# Shaping a Minibinder for a Carboxymuconolactone Decarboxylase-Like Protein

The target was a protein containing a carboxymuconolactone decarboxylase-like domain. Its binding site was a mostly helical surface, where arginines and glutamines lay beside a few nonpolar side chains.

Target sequence: MSGSDEGSADRLREFTEFRQRMNQRILAEPNQVVRRFFALDTQTYQAGTLDVKTKELLGLVASMVLRCDDCISYHVAQCKEAGVSREEFFETFSVGLVVGGSIVIPHLRRAVDFLDQLESGAQAPAPHAHD

The starting design was a 66-residue minibinder that faced this site with two helices joined by a loop.

Starting sequence: NILKEMIKIAEKKLVAVQKILHAGIYDPKTAGFIKNMSKKELITLELELLDEIDELKEELKKQEAQ

The two are predicted to dock like this:
Amino acid sequence: MSGSDEGSADRLREFTEFRQRMNQRILAEPNQVVRRFFALDTQTYQAGTLDVKTKELLGLVASMVLRCDDCISYHVAQCKEAGVSREEFFETFSVGLVVGGSIVIPHLRRAVDFLDQLESGAQAPAPHAHD
Amino acid sequence: NILKEMIKIAEKKLVAVQKILHAGIYDPKTAGFIKNMSKKELITLELELLDEIDELKEELKKQEAQ
């Protein structure tokens, strides 16, 4: 339905705006453990022996097995920005299904819906440096 | 107290760096000092600022225990 275009923009915009606002709010608190955790997360996904694309796919599949919908949405967006194709997404999804079992299926539905929204032209929520 | 002021300055810098890295927000009013830094340089600076704040807070704790 053509209504999905407006709905997909709303969901991606809401996810991105909430994440931006709340990450800023969380990191404004003077808690060094929380601050270091966010720094560690960013450092983990930098290219090393494994490239960024591979690391984001690993994060995506782990998030699916953990059934964290916001984590899944974030990694789908990061994977898309890293150039992951729809075919590569579904191979990754198949790994998550085999590892996590049928309980992953509801989260897979949401992941595919979010991916469809991204492919309809919405901007990925990416906390990038000025590059 | 000089240590408290140094902590305040380092925390303001860290907030600006973390806004870019983790919230995707570049605020030109507070981020001028990192205007031309790459993502890799920002990650390095973030870690240095985190360590600096910890070191300063530990020194302040020792000073106040006197």

All structures and binding effects described here were computed, not measured, and however reasonable they seem, they remain predictions. Each round made one mutation in the template, the best design up to that point, and only a mutation that scored above the template was carried forward.

## The edge of helix 1

In round 1, I20Y scored level with the starting template. Binder I20 had only grazed target P127, H128 and A129, near the end of the chain, and the tyrosine found no lasting contact. The larger ring apparently had little to engage, and I20 stayed.

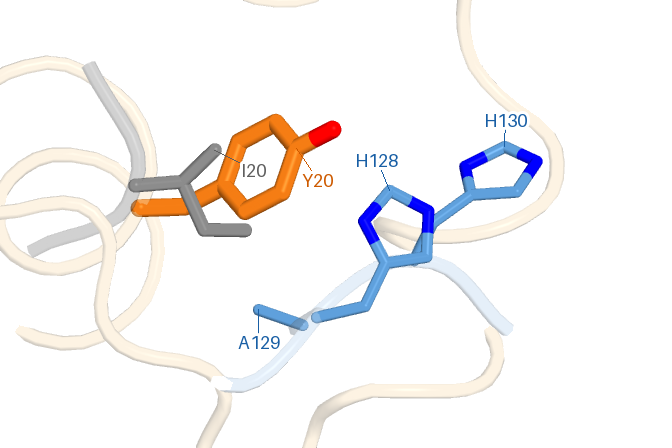
Binder mutation I20Y is shown with the old side chain in gray, the new one in orange, and target H128, A129 and H130 in blue. Throughout, dashed lines are the polar contacts of just the one model drawn; some don't hold up in repeat predictions, and the text doesn't count them.

## Helix 2 opposite target Q32 and R36

Round 2 tried L50D, which scored far below the template. Binder L50 had rested against target R35 and R36 and formed backbone hydrogen bonds with target Q32 and R36. The variant could not be placed reliably on the target, so its contacts were unknown. An arginine has a hydrocarbon stem beneath its charged tip, and leucine probably suited those stems better than a short, charged aspartate did.

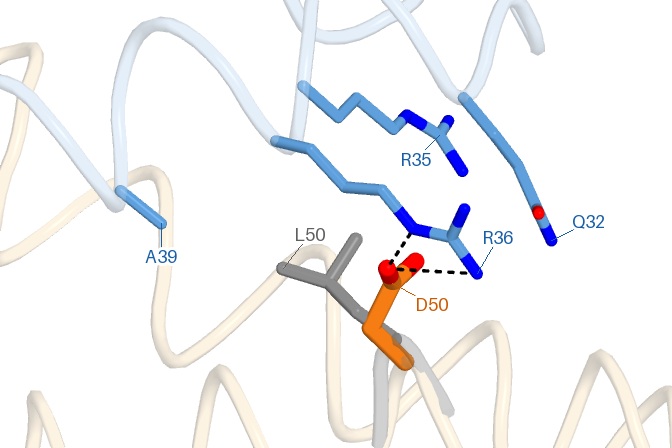
Binder mutation L50D is shown with target Q32, R35, R36 and A39.

D54S, in round 3, was predicted to diminish binding. Binder D54 had made a hydrogen bond to target Q32 and a salt bridge to target R36. No dependable model of the new complex emerged, but a neutral serine cannot form a salt bridge, which was a likely reason for the decline.

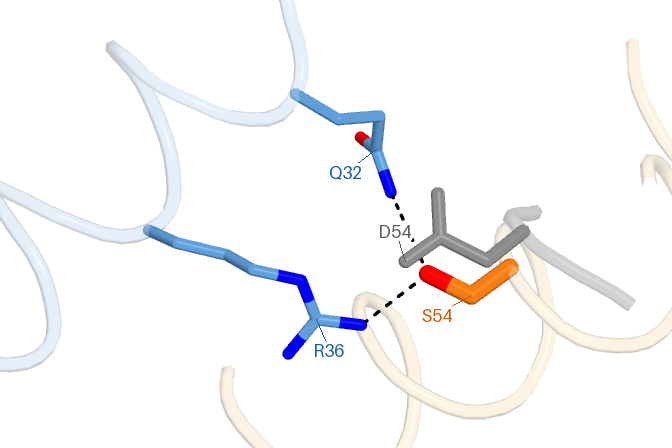
Binder mutation D54S appears beside target Q32 and R36.

In round 4, D51V was inferior by the score. Binder D51 had also paired with target R36, and the valine variant's placement was again uncertain. Together, these two rounds suggested that the arginine favored having both acidic partners. The starting design remained the template.

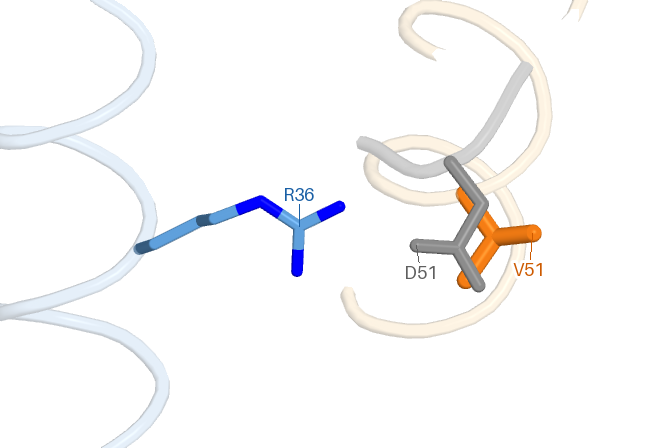
Binder mutation D51V is drawn with target R36.

## The contact face of helix 1

Round 5 introduced K19N, which was predicted to boost binding. Binder K19 had leaned on target Q24, whereas asparagine hardly reached it, so the contacts did not explain the gain. Removing a positive charge near an arginine-rich site may have helped. K19N entered the template.

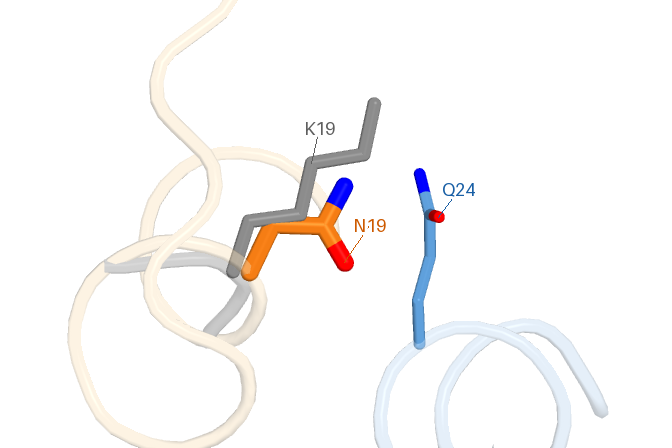
Binder mutation K19N is shown near target Q24.

E11W, in round 6, scored far below this new template. Binder E11 had formed a salt bridge with target R35; tryptophan instead lay against target P30 and R35, while binder A23 gained a backbone hydrogen bond to target Q20. The added contacts seemed a poor exchange for the charge pair, and the mutation was dropped.

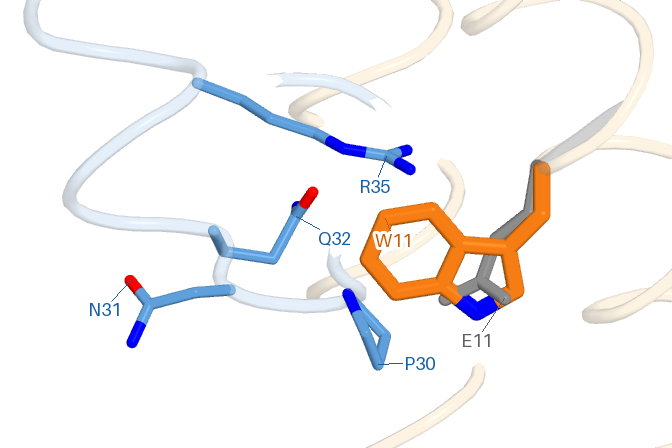
Binder mutation E11W appears with target P30, N31, Q32 and R35.

Round 7 tested H22K, and the variant was inferior by the score. Binder H22 had nestled against target L27 and F38, with a hydrogen bond to target T42 and a backbone hydrogen bond to target N23. Lysine kept all of these and added a bond to the backbone of target F38, although binder A23 lost touch with target Q24. The contacts alone hardly accounted for the decline; a compact ring may have fitted this partly nonpolar patch better than a flexible, charged chain.

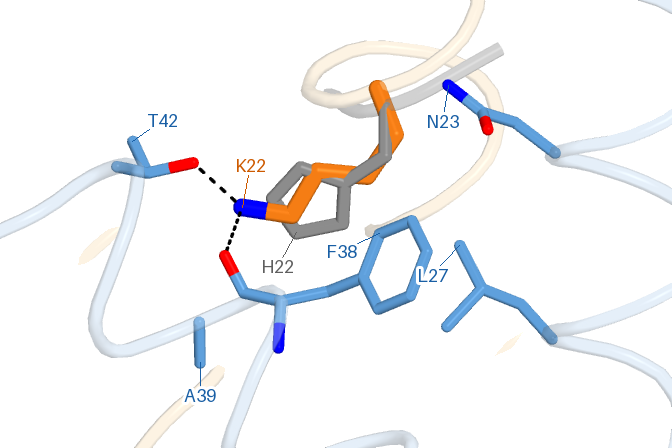
Binder mutation H22K is drawn among target N23, L27, F38, A39 and T42.

## Helix 2 opposite target Q43

In round 8, L47T scored above the template. Binder L47 had merely skimmed target A39 and Q43, but threonine formed a hydrogen bond with that glutamine. A small hydroxyl-bearing side chain plausibly matched the polar amide better than a loosely placed leucine. The template now carried K19N+L47T.

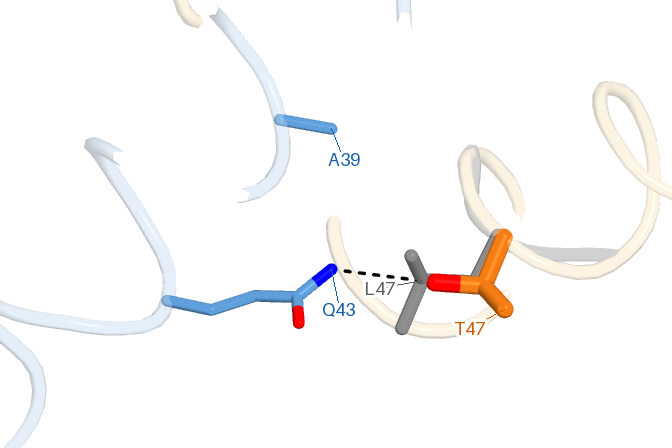
Binder mutation L47T is shown with target A39 and Q43.

I43E followed in round 9 and was predicted to diminish binding. Binder I43 had lain across target T42, Q43 and Q46. Glutamate still met target T42 and hydrogen-bonded to target Q46, but the bond between binder T47 and target Q43 disappeared. The new polar contact apparently did not repay the loss of packing and of the neighboring bond, so I43 was retained.

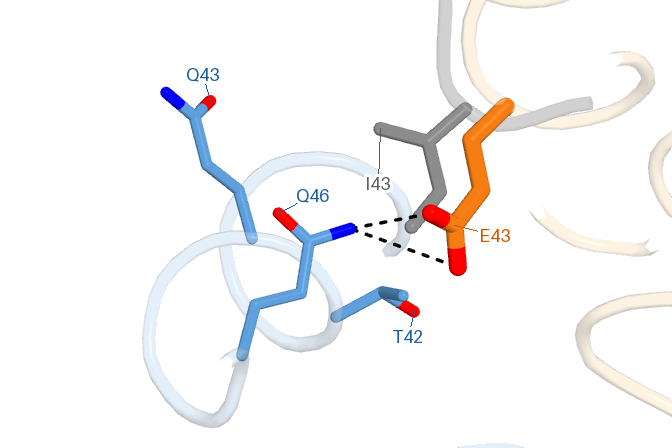
Binder mutation I43E appears beside target T42, Q43 and Q46.

## The loop and the rim

Round 10 brought Y26F, which left the score essentially unchanged. In the binder's loop, Y26 had only brushed target H130, and phenylalanine held no stable contact. The tyrosine hydroxyl seemed to matter little, and the template stood.

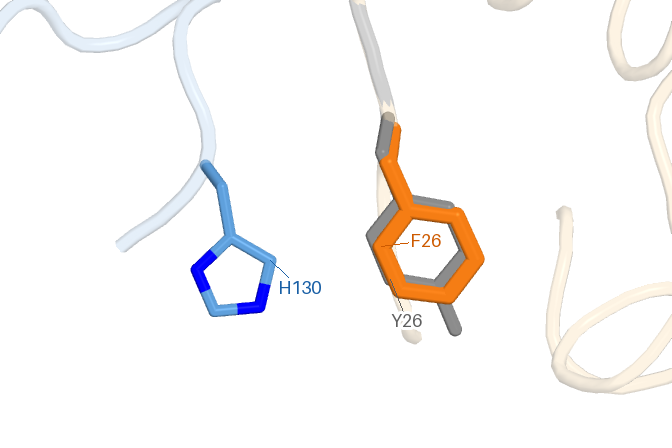
Binder mutation Y26F is drawn with target H130.

K57E, in round 11, scored on a par with the template. Binder K57, on helix 2, had placed its positive charge close to target R35; glutamate removed that pairing of like charges but made only glancing contact with target Q32. No salt bridge formed, perhaps because the position was too peripheral, and the mutation was not kept.

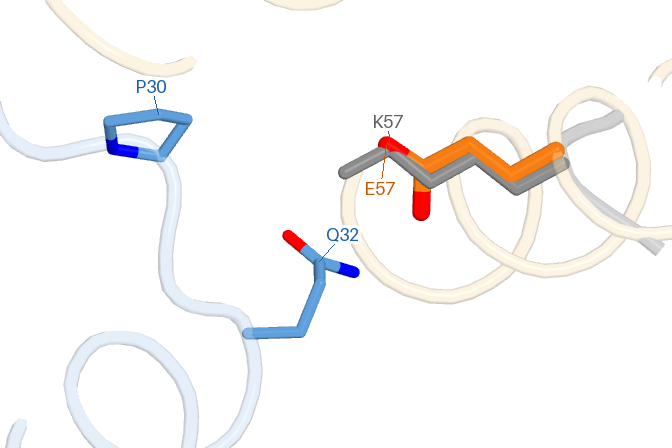
Binder mutation K57E is shown with target P30 and Q32.

In round 12, A23L scored below the template. Binder A23, on helix 1, had fitted against target Q20, N23 and Q24. Leucine reached target L27 as well and made a backbone hydrogen bond to target Q20, while binder E11 gained packing against target R35. However, binder H22 lost its backbone bond to target N23, and binder T47 lost its bond to target Q43. The extra bulk may have nudged the whole binder out of position.

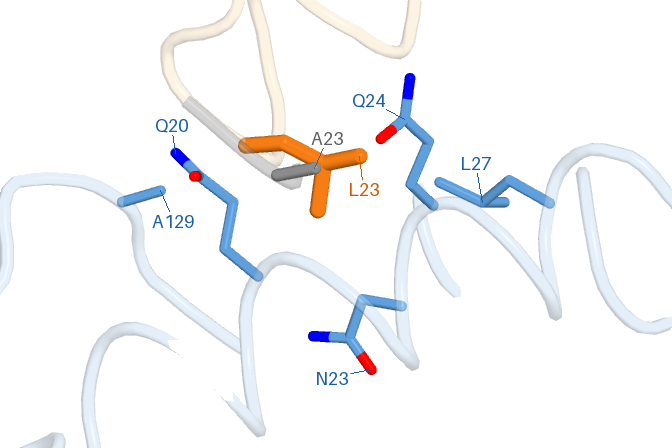
Binder mutation A23L appears with target Q20, N23, Q24, L27 and A129.

## The arginine patch and the connecting loop

Round 13 tested D54V, which was greatly inferior by the score. Binder D54's hydrogen bond to target Q32 and salt bridge to target R36 gave way to faint contacts, and binder L50 lost its backbone bond to that arginine. With both polar serine and nonpolar valine scoring below aspartate, the carboxylate itself appeared to be what this position needed.

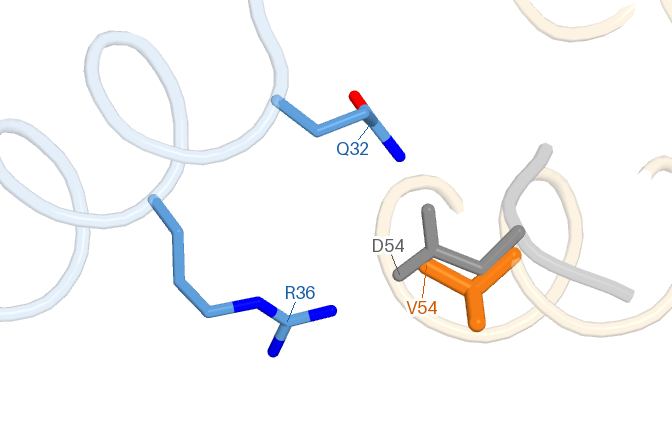
Binder mutation D54V is drawn beside target Q32 and R36.

L14K, in round 14, was predicted to diminish binding sharply. Binder L14, on helix 1, had rested on target R35. Lysine kept that contact and hydrogen-bonded to the backbone of target L27, but it set a positive charge beside the arginine. Packing was also lost between binder Q18 and target R35, and between binder A23 and target N23. Repulsion probably outweighed the new bond.

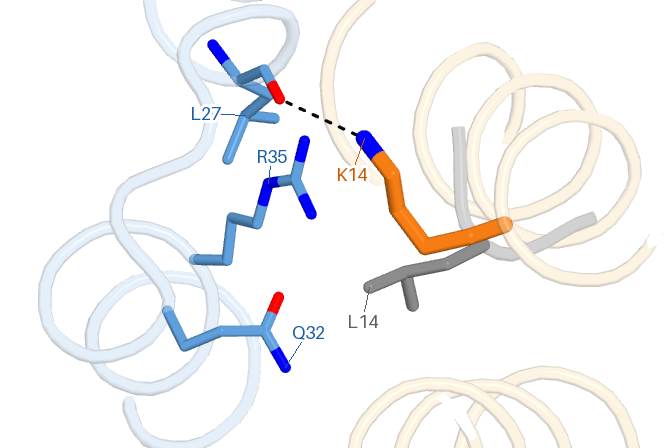
Binder mutation L14K is shown with target L27, Q32 and R35.

In round 15, K35Q made no appreciable difference to the score. Binder K35, in the loop, had scarcely met target H130, and glutamine had no persistent partner. The position seemed to lie outside the working interface, and the lysine stayed.

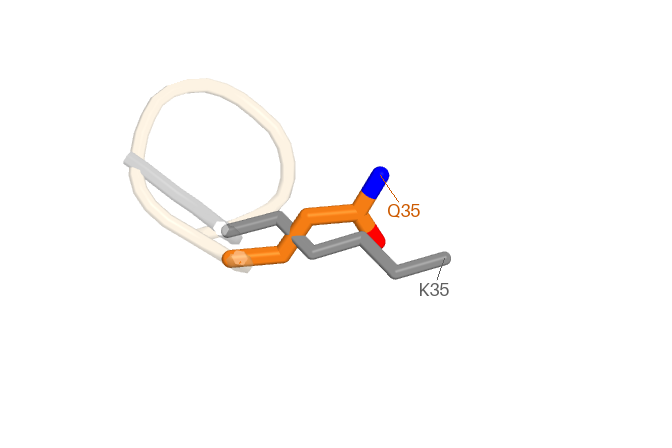
Binder mutation K35Q is shown with no target residue near enough to draw.

Round 16 tried L50S, which scored far below the template. Serine preserved the backbone hydrogen bonds to target Q32 and R36 and still sat against the latter, but it no longer packed against target R35. Binder E11 also lost its salt bridge to target R35, although binder E46 gained a hydrogen bond to target T42. Leucine's bulk may have helped hold the arginine where its acidic partner could reach it.

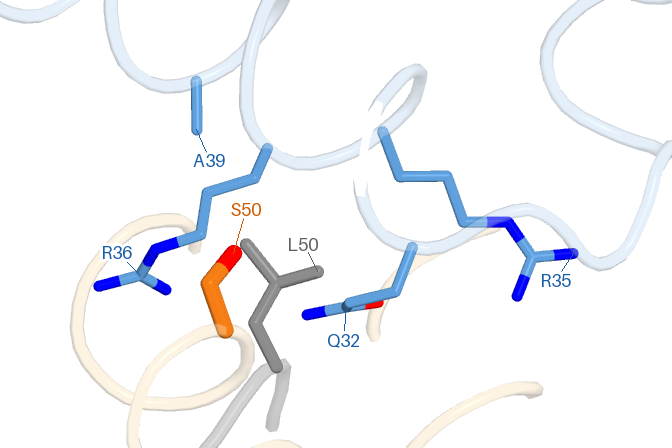
Binder mutation L50S appears among target Q32, R35, R36 and A39.

L50Q, in round 17, was also far inferior by the score. Glutamine kept the same backbone bonds and the contact with target R36, but replaced packing against target R35 with a hydrogen bond to its backbone. Charged, small polar and longer polar replacements had now all fared badly, which pointed to leucine's nonpolar surface as the important feature. The template kept L50.

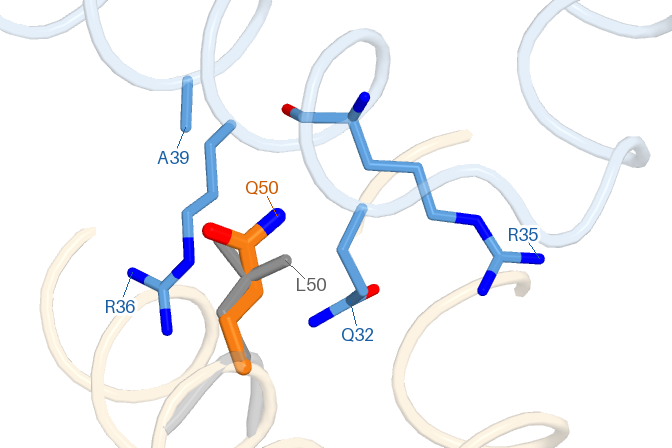
Binder mutation L50Q is drawn with target Q32, R35, R36 and A39.

In round 18, E11D was superior by the score. Both glutamate and aspartate formed a salt bridge from the binder to target R35, so the contacts did not reveal the reason. Aspartate is one methylene shorter and may have held the charge pair with less loss of flexibility. E11D joined the template.

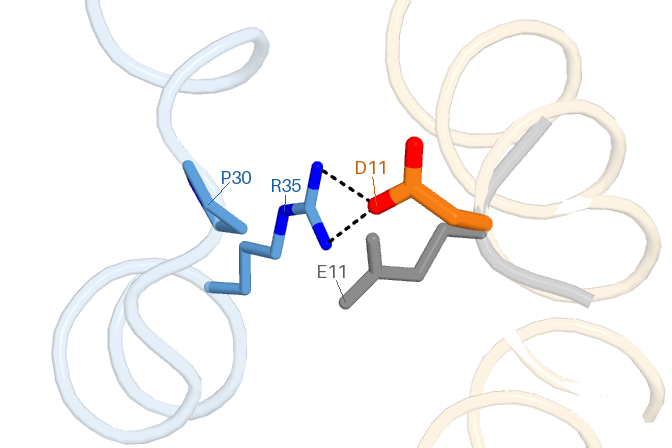
Binder mutation E11D is shown beside target P30 and R35.

G32E, in round 19, scored about even with the updated template. Neither glycine nor glutamate at this binder loop position kept contact with the target, so the added charge presumably had no partner. The mutation was not carried forward.

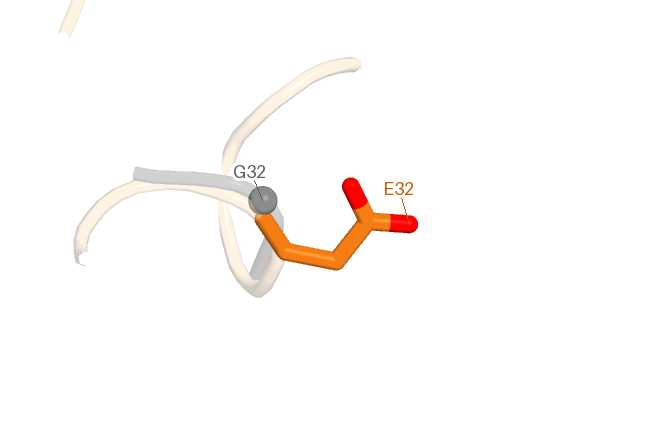
Binder mutation G32E is shown with no target residue within drawing range.

## The whole interface

The best design was K19N+L47T+E11D. It scored far above the starting design, and its interface was predicted with confidence.

Final sequence: NILKEMIKIADKKLVAVQNILHAGIYDPKTAGFIKNMSKKELITLETELLDEIDELKEELKKQEAQ

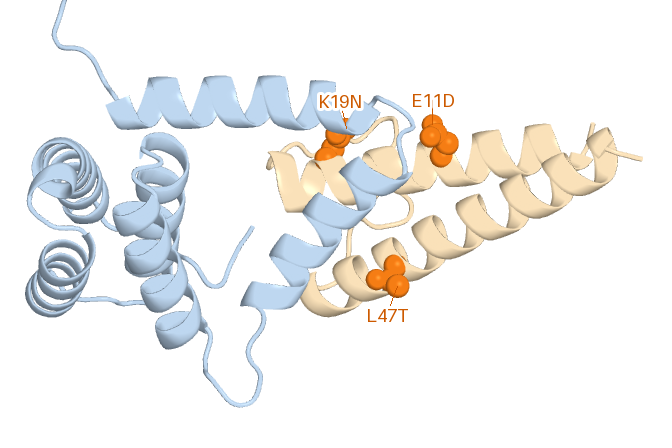
The final complex is shown with the target in pale blue, the binder in pale orange, and the side chains from K19N+L47T+E11D as orange spheres.

Above all, the predictions favored a binder that met target R35 and R36 with both acidic and nonpolar side chains. Binder D11 paired with the first arginine and binder D51 and D54 with the second, while binder L14 and L50 supplied nonpolar packing. Removing an acid or making either leucine polar or charged was consistently disfavored.

Around this center, the predictions favored histidine at binder position 22 against target L27, F38 and T42, a small alanine at 23, isoleucine at 43, and threonine at 47 to bond with target Q43. Asparagine was preferred to lysine at binder position 19, for reasons the contacts left open. Binder Q18, I25, E46 and I53 also met the target but were never varied, and the substitutions tried at binder positions 20, 26, 32, 35 and 57 made little difference.

The changes to avoid, by these predictions, also included lysine at binder positions 14 and 22, added bulk at 23, and glutamate at 43. Each of those variants gained a hydrogen bond and still scored below its template, so a new contact had to be weighed against whatever it disturbed.